# A nanobody against a bacterial Dabb family protein

The starting design is a nanobody that lays CDR2 and part of its framework against a helical face of a bacterial Dabb family protein, while CDR3 reaches a neighbouring strand.

Target: MSIRHVVLFSFKPATDADLIQRLIDELNALPSVIDEINEWTIVEHVGRRDYAAQFAIIASFDSLDAVNRYLAHPAHVRVVEQALPWIDNLLEHDHPLPSARATRGG

Starting nanobody: QVQLQESGGGLVQAGGSLRLSCAASGSIDSNLMQGWYRQAPGKQRELVAVIVEEVTNYADSVKGRFTISRDNAKNTVYLQMDSLRPEDTAVYYCNAILRNQQLEVYWGQGTQVTVSS

Modelled complex:
């Protein structure tokens, strides 16, 4: 059962913008080294509401087990370790996608 | 808050085995990312093994020799180290990363493993 994996997160106030960009770039490199990732996008919040998360990761995987393999992948662990000191908040949500035929066009 | 305490380190001859334990205080749920790292003198700390729920992964240098496991009833993560080599000599650290709203990391104080040739 395919899974959509969503992460809403924000960096601590006054986190350096160049550091944020480097961390986002490292996150965006993960699909090239982690085979379990089927879809991947990171998008920034638009607007000025202070309660909104700054970023969203929207990804998909073939199963919940594949999500767990991604989480345990050394490349992912390395990025998380680098980002941890700067994360203000993070919410994670996984849900099943419609049938595999509907999610991948094939 | 989570506090981590390692045990099980020591001196062992090459080819021998050790089992490290990392006991956690507080609640550990299935979303917790837990791992073992090691640092030899003069070297950078490196990832050895990681466990997320029931999924495990290992550094290439220890695959097939080391096994990470978790006992949820005891809030304890283990590192079984078999076929030990002198290059495995290091201080071993456990960590736990809580994937809650603040994404917190906790480290143990480390346990020495020394493998004599």
């Amino acid at each position: 059962m395919s899974i959509r994996h969503v992460v809403l997160f924000s960096f601590k106030p006054a986190t350096d913008a160049d550091l944020i960009q480097r961390l986002i770039d490292e996150l965006n490199a993960l699909p090239s080294v982690i085979d379990e990732i089927n879809e991947w996008t990171i998008v920034e919040h638009v607007g000025r509401r202070d309660y909104a998360a700054q970023f969203a990761i929207i990804a998909s995987f073939d199963s919940l087990d594949a999500v767990n393999r991604y989480l345990a992948h050394p490349a992912h662990v390395r990025v998380v370790e680098q980002a941890l000191p700067w994360i203000d908040n993070l919410l994670e949500h996984d849900h099943p996608l419609p049938s595999a035929r509907a999610t991948r066009g094939g | 808050q989570v506090q981590l305490q390692e045990s099980g380190g020591g001196l062992v001859q090459a080819g021998g085995s050790l089992r490290l334990s990392c006991a956690a205080s507080g609640s550990i749920d299935s979303n917790l990312m837990q791992g073992w790292y090691r640092q030899a003198p003069g070297k950078q700390r490196e990832l050895v093994a990681v466990i997320v729920e029931e999924v495990t992964n290992y550094a290439d240098s220890v695959k097939g020799r080391f096994t990470i496991s978790r006992d949820n009833a005891k809030n304890t993560v283990y590192l079984q180290m078999d076929s030990l080599r002198p290059e495995d000599t290091a201080v071993y650290y456990c960590n736990a990363i809580l994937r809650n709203q603040q994404l917190e990391v906790y480290w143990g104080q480390g346990t020495q493993v020394t493998v004599s040739s």

With both chains numbered sequentially, CDR2 covers target Asn68 to Pro74, and framework Tyr37 hydrogen-bonds to target Glu81. CDR3 gathers around target Leu84, Ile87 and Leu90. Nothing here is measured in a lab: structures are predicted, and each effect is judged from the computed interface.

## The helical face and hydrophobic patch

What do p.Val50Phe and p.Glu53Gln do in CDR2?

Result: The mutant ranks far lower than the start, which remains the working design. Val50 originally rests on target Ala72, and Glu53 on Asn68. The mutant cannot be placed reliably; a bulky ring may crowd the helix, though the lost charge could also matter.

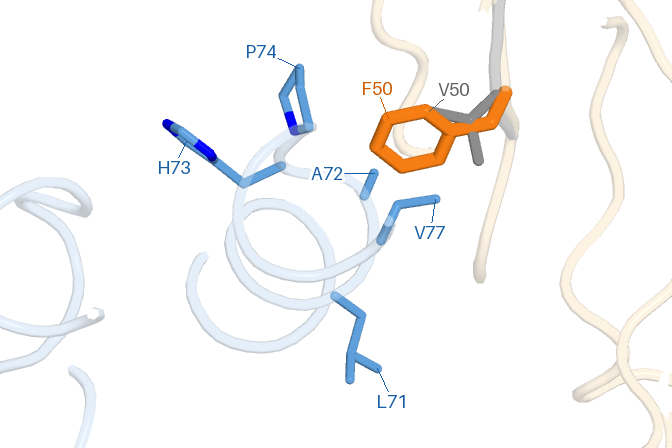
p.Val50Phe overlaid on the earlier pose near target Ala72 and Val77, with the old side chain gray, the new one orange and target residues blue. These views use one predicted model apiece and draw its polar contacts as dashes; the discussion ignores those that don't recur across predictions.

How does CDR3 take the polar pair p.Ile97Thr and p.Leu103Gln?

Result: Predicted affinity holds about level. Thr97 gives up isoleucine's contact with target Leu84, while Gln103 keeps Leu84 and Leu90 but loses Ile87. Binder Tyr37 loses its hydrogen bond and Val105 leaves Leu84, so the contacts do not explain the tolerance.

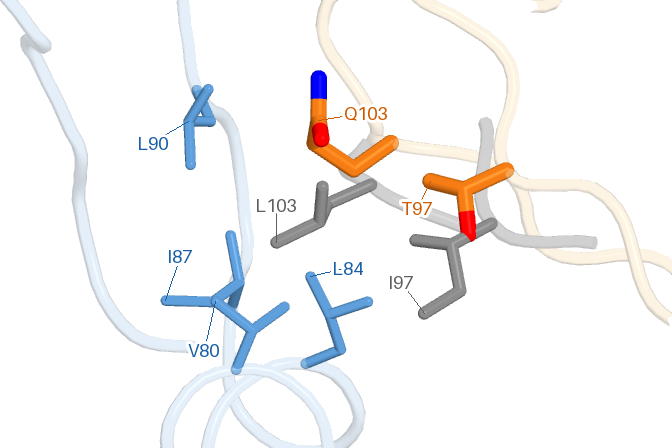
p.Leu103Gln and p.Ile97Thr beside target Leu84, Ile87 and Leu90.

What about p.Ile97Met with p.Asn100Asp, also in CDR3?

Result: The ranking hardly moves. Flexible Met97 keeps target Leu84 and adds Val80, while Asp100 drops asparagine's faint contact with Leu90. Neither pair involving position 97 is kept.

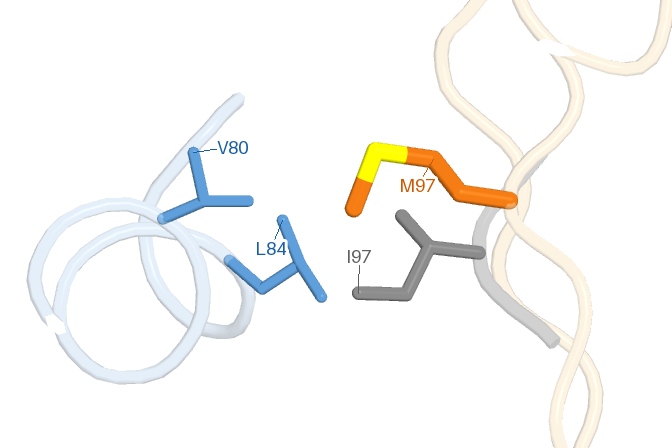
p.Ile97Met beside target Val80 and Leu84.

What follows from p.Val50Leu in CDR2 and p.Arg99Gln in CDR3?

Result: Predicted affinity falls, and no dependable pose emerges. Neutral glutamine cannot reproduce Arg99's salt bridge to target Glu92, and leucine adds bulk against Ala72. Either could be responsible.

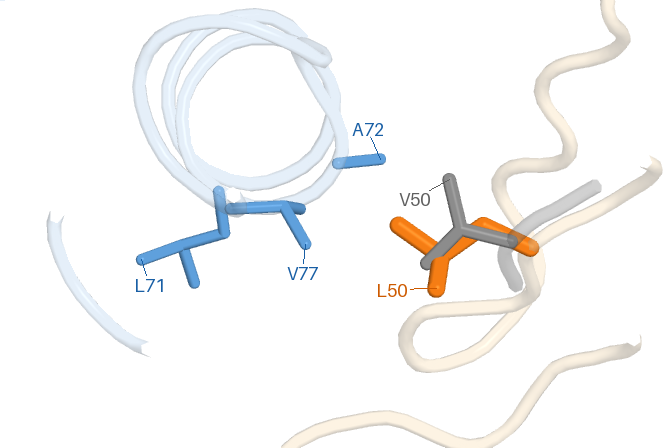
p.Val50Leu near target Leu71, Ala72 and Val77.

## CDR2 and the strand edge

How does CDR2 respond to p.Val50Ile and p.Asn57Ile?

Result: The mutant ranks about the same and is not kept. The pose shifts: Ile50 adds target Asn68 to its Ala72 contact, and residue 57 trades Ala72 and Pro74 for Asp65 and Arg69. Binder Tyr37 moves its hydrogen bond from Glu81 to the Ala72 backbone.

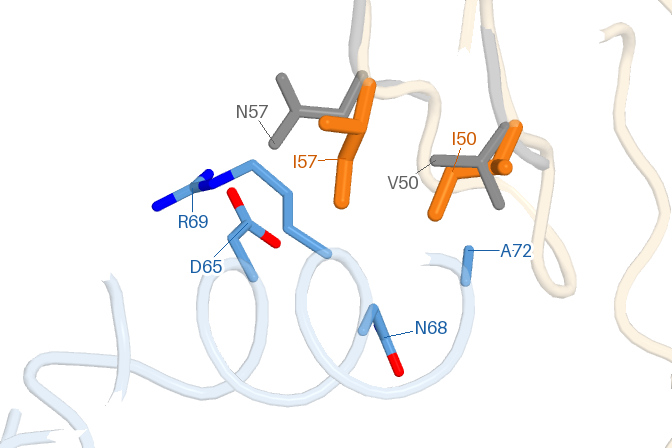
p.Asn57Ile and p.Val50Ile near target Asp65, Asn68, Arg69 and Ala72, with the old binder overlaid on the new pose.

What happens with p.Met33Ser in CDR1 and p.Gln101Glu in CDR3?

Result: This mutant ranks lower, its placement uncertain. Met33 originally brushes target Leu71, His76 and Val77, while Gln101 lies against Leu91 and shares a backbone hydrogen bond with Leu90. Serine removes hydrophobic bulk and glutamate brings charge near leucines, both plausible costs.

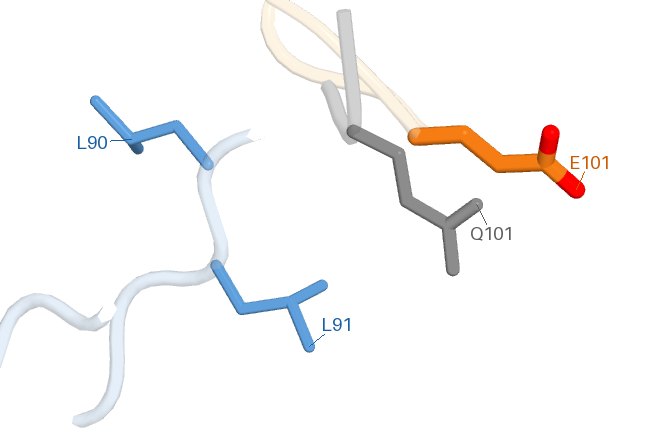
p.Gln101Glu beside target Leu90 and Leu91.

What is the effect of p.Asn57Gly in CDR2 with p.Arg99Lys in CDR3?

Result: Predicted affinity rises, making this the working design. Gly57 only grazes target Ala72, where asparagine met both Ala72 and Pro74. Lys99 exchanges the Glu92 salt bridge for a hydrogen bond to the Leu90 backbone, and binder Tyr37 loses its bond to Glu81. Lysine's amine may suit the strand edge, but the gain belongs to the pair.

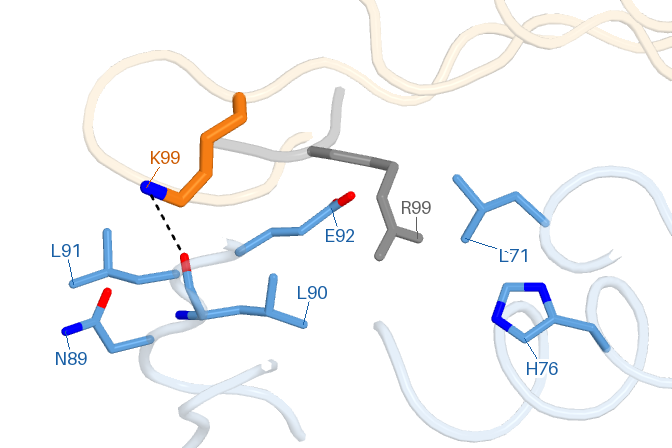
p.Arg99Lys near target Asn89, Leu90, Leu91 and Glu92.

How do p.Val55Pro and p.Gly57Ser fare in CDR2?

Result: They rank far lower, with no trustworthy pose. Val55 normally sits against target Asn68 and Arg69, and Gly57 skims Ala72. Both substitutions restrict backbone freedom, which may distort the loop.

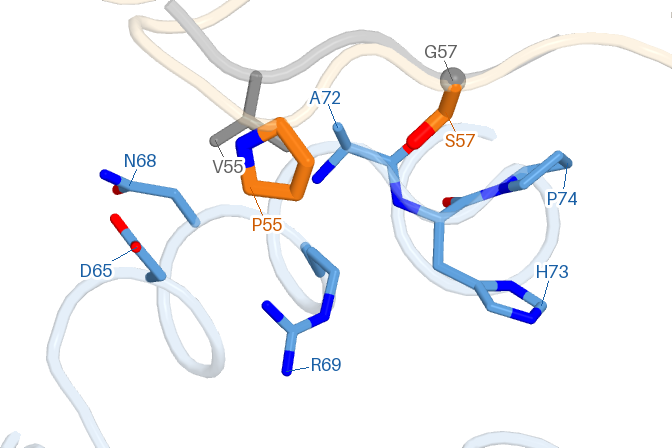
p.Val55Pro and p.Gly57Ser overlaid on the earlier pose near target Asn68, Arg69 and Ala72.

## The rim and the CDR3 loop

What comes of p.Tyr58Asp in CDR2 and p.Leu103Gly in CDR3?

Result: Predicted affinity falls. Residue 58 stays marginal to target Pro74, but Gly103 scarcely reaches Leu84, where leucine covered both Leu84 and Leu90. Since glutamine is tolerated here, the patch may need side-chain reach more than strict hydrophobicity.

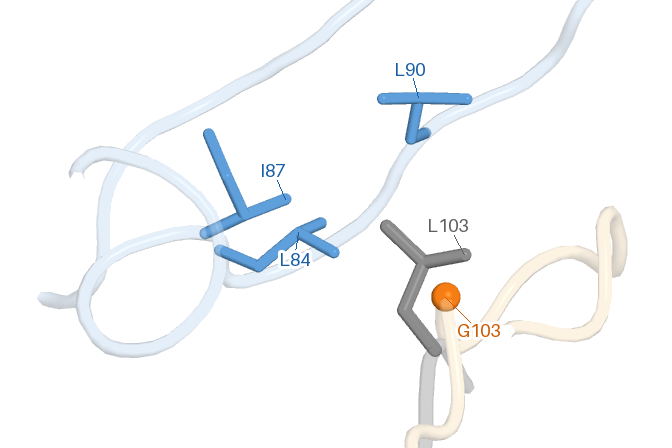
p.Leu103Gly beside target Leu84, Ile87 and Leu90.

What about p.Thr56Ile in CDR2 with p.Lys99Gly in CDR3?

Result: The mutant ranks far lower and finds no convincing pose. Thr56 has only slight contact with target Ala72, whereas Lys99 bonds to the Leu90 backbone. Removing lysine's side chain is the likelier cost, though this is not isolated.

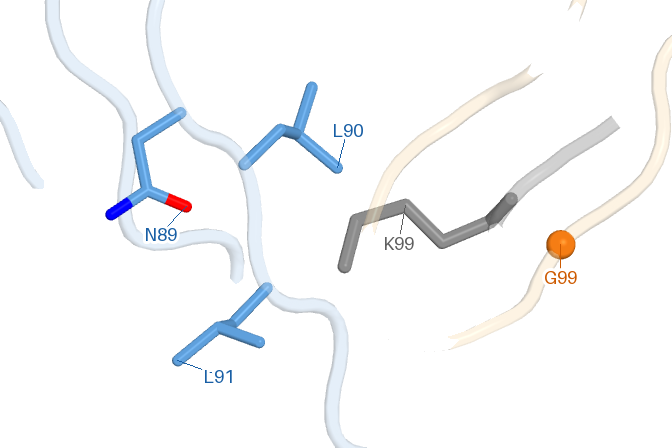
p.Lys99Gly near target Asn89, Leu90 and Leu91.

How does CDR2 handle p.Val50Ile and p.Tyr58Trp?

Result: Predicted affinity falls sharply. Like valine, Ile50 meets target Ala72 and Val77; like tyrosine, Trp58 just brushes Pro74. These contacts leave the drop unexplained, and Ile50 is tolerated in the earlier, shifted pose.

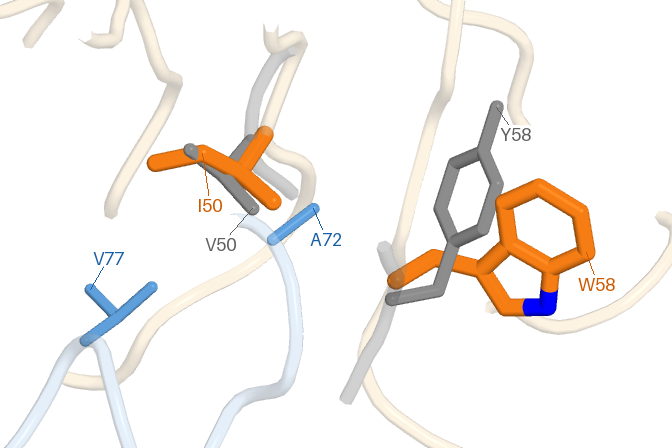
p.Val50Ile and p.Tyr58Trp with target Ala72 and Val77.

What do p.Glu53Thr in CDR2 and p.Gln102Leu in CDR3 bring?

Result: The pair ranks lower. Short, neutral Thr53 retains little of glutamate's packing against target Asn68, and Leu102 loses glutamine's glancing contact with Asp88. Both edges of the interface thin out, which may account for the decline.

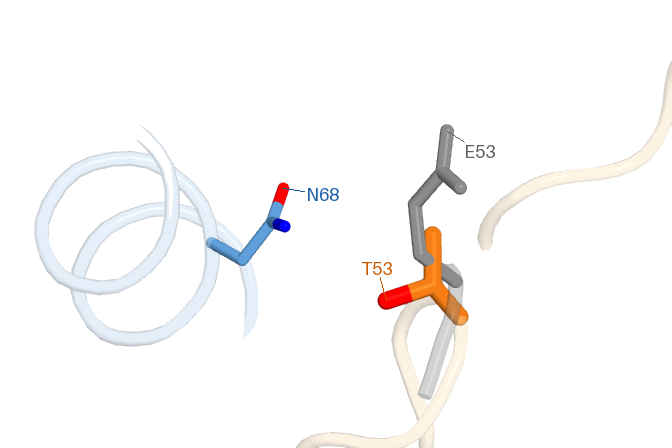
p.Glu53Thr beside target Asn68.

## Around target Asn68, Ala72 and Leu84

What happens with p.Glu54Asp and p.Val55Ala in CDR2?

Result: Predicted affinity rises sharply, and this becomes the working design. Residue 54 has no lasting target contact in either form. Ala55 keeps valine's contacts with target Asn68 and Arg69, and binder Tyr37 regains its hydrogen bond to Glu81. Shorter side chains may let the loop settle better, although neither substitution is tested alone.

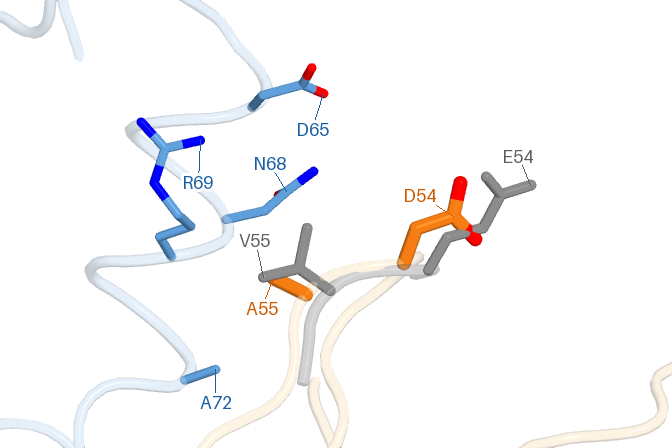
p.Val55Ala and p.Glu54Asp near target Asp65, Asn68 and Arg69.

How do p.Glu53Gln in CDR2 and p.Leu103Ile in CDR3 compare?

Result: This mutant ranks lower. Gln53 still lies against target Asn68, while Ile103 keeps Leu84 and Leu90 but misses Ile87. Binder Lys99 also loses its bond to Leu90, so branching nearer the backbone may unsettle CDR3.

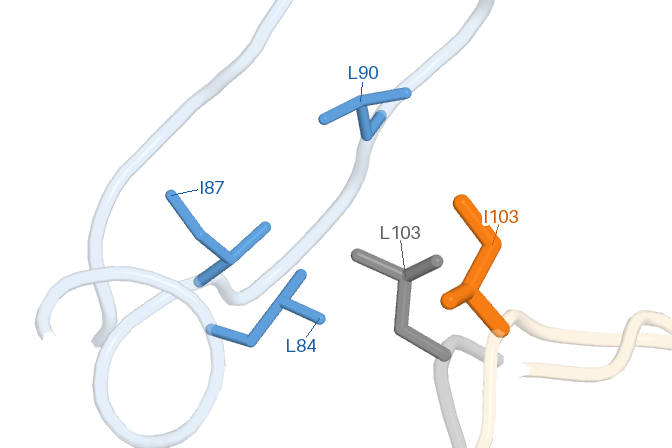
p.Leu103Ile beside target Leu84, Ile87 and Leu90.

What do the acidic substitutions p.Val50Glu and p.Glu53Asp do in CDR2?

Result: Predicted affinity falls steeply. Glu50 takes valine's place against target Ala72 and Val77, and Asp53 adds a hydrogen bond to Asn68. Binder Lys99 switches from Leu90 to a Glu92 salt bridge, while Gln101 re-engages Leu90 and Leu91. Placing charge against nonpolar residues plausibly outweighs the new bonds.

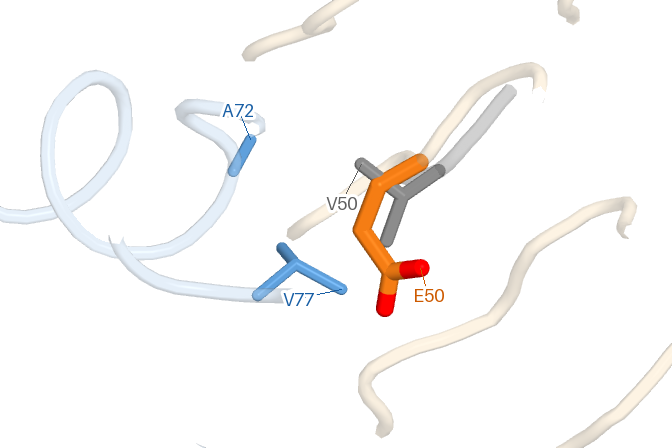
p.Val50Glu beside target Ala72 and Val77.

What about p.Thr56Ser in CDR2 and p.Ile97Leu in CDR3?

Result: The ranking is essentially unchanged, and the working design stays. These conservative substitutions preserve residue 56's light touch on target Ala72 and residue 97's packing against Leu84, though binder Leu103 slips off Ile87.

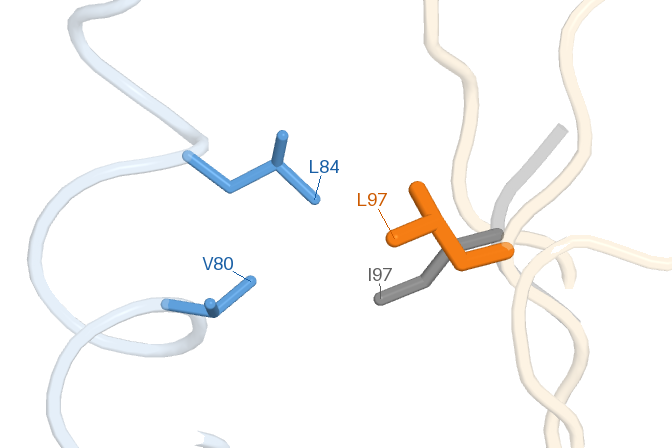
p.Ile97Leu near target Val80 and Leu84.

What follows from p.Val50Leu in CDR2 and p.Lys99Asp in CDR3?

Result: The mutant ranks far lower. Leu50 keeps target Ala72 and Val77, but Asp99 loses lysine's packing and hydrogen bond at Leu90. Binder Leu103 leaves Ile87, and Val105 leaves Leu84. A carboxylate cannot replace lysine as a donor, which may loosen CDR3.

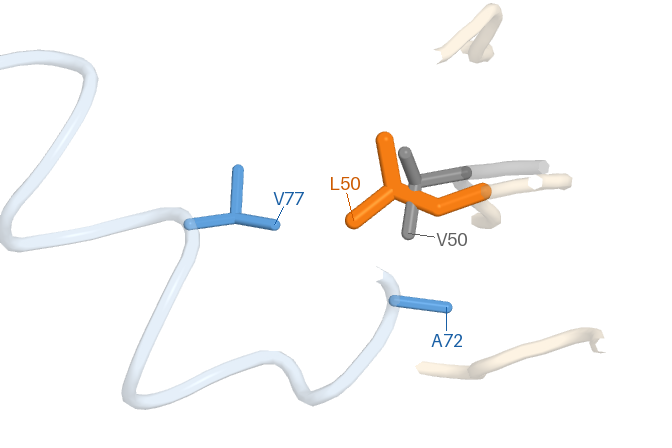
p.Val50Leu beside target Ala72 and Val77.

## The whole interface

The best design carries p.Glu54Asp, p.Val55Ala, p.Asn57Gly and p.Arg99Lys. It ranks far higher than the start, with a confidently predicted interface.

Final nanobody: QVQLQESGGGLVQAGGSLRLSCAASGSIDSNLMQGWYRQAPGKQRELVAVIVEDATGYADSVKGRFTISRDNAKNTVYLQMDSLRPEDTAVYYCNAILKNQQLEVYWGQGTQVTVSS

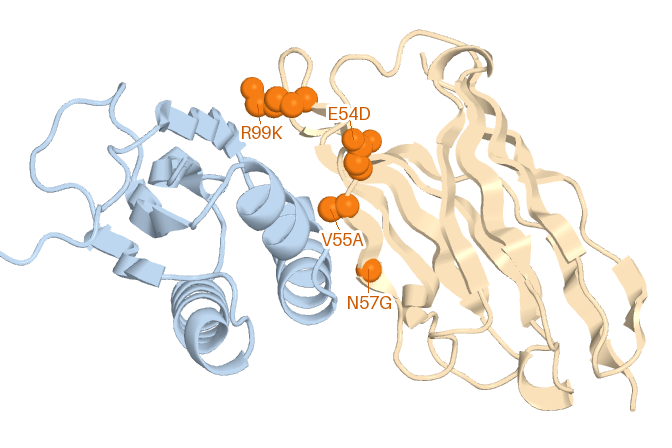
The final complex, with the target pale blue, the binder pale orange and substituted side chains as orange spheres.

On the helical face, the predictions favor compact, nonpolar Val50 against target Ala72 and Val77, supported by binder Met33, Leu47 and Val52. They favor Glu53 at target Asn68, small Ala55 paired with Asp54, and Gly57 paired with Lys99. Binder Tyr37 supplies a hydrogen bond to target Glu81.

In CDR3, they favor Lys99 as a donor to the target's Leu90 backbone, and Leu103 spanning Leu84, Ile87 and Leu90. Binder Val105 and the more tolerant position 97 also cover Leu84.

Because substitutions come in pairs, the cautions are inferences: avoid an aromatic, leucine or acid at binder position 50, proline at 55, replacing Tyr58, losing the positive charge at 99, and glycine or isoleucine at 103.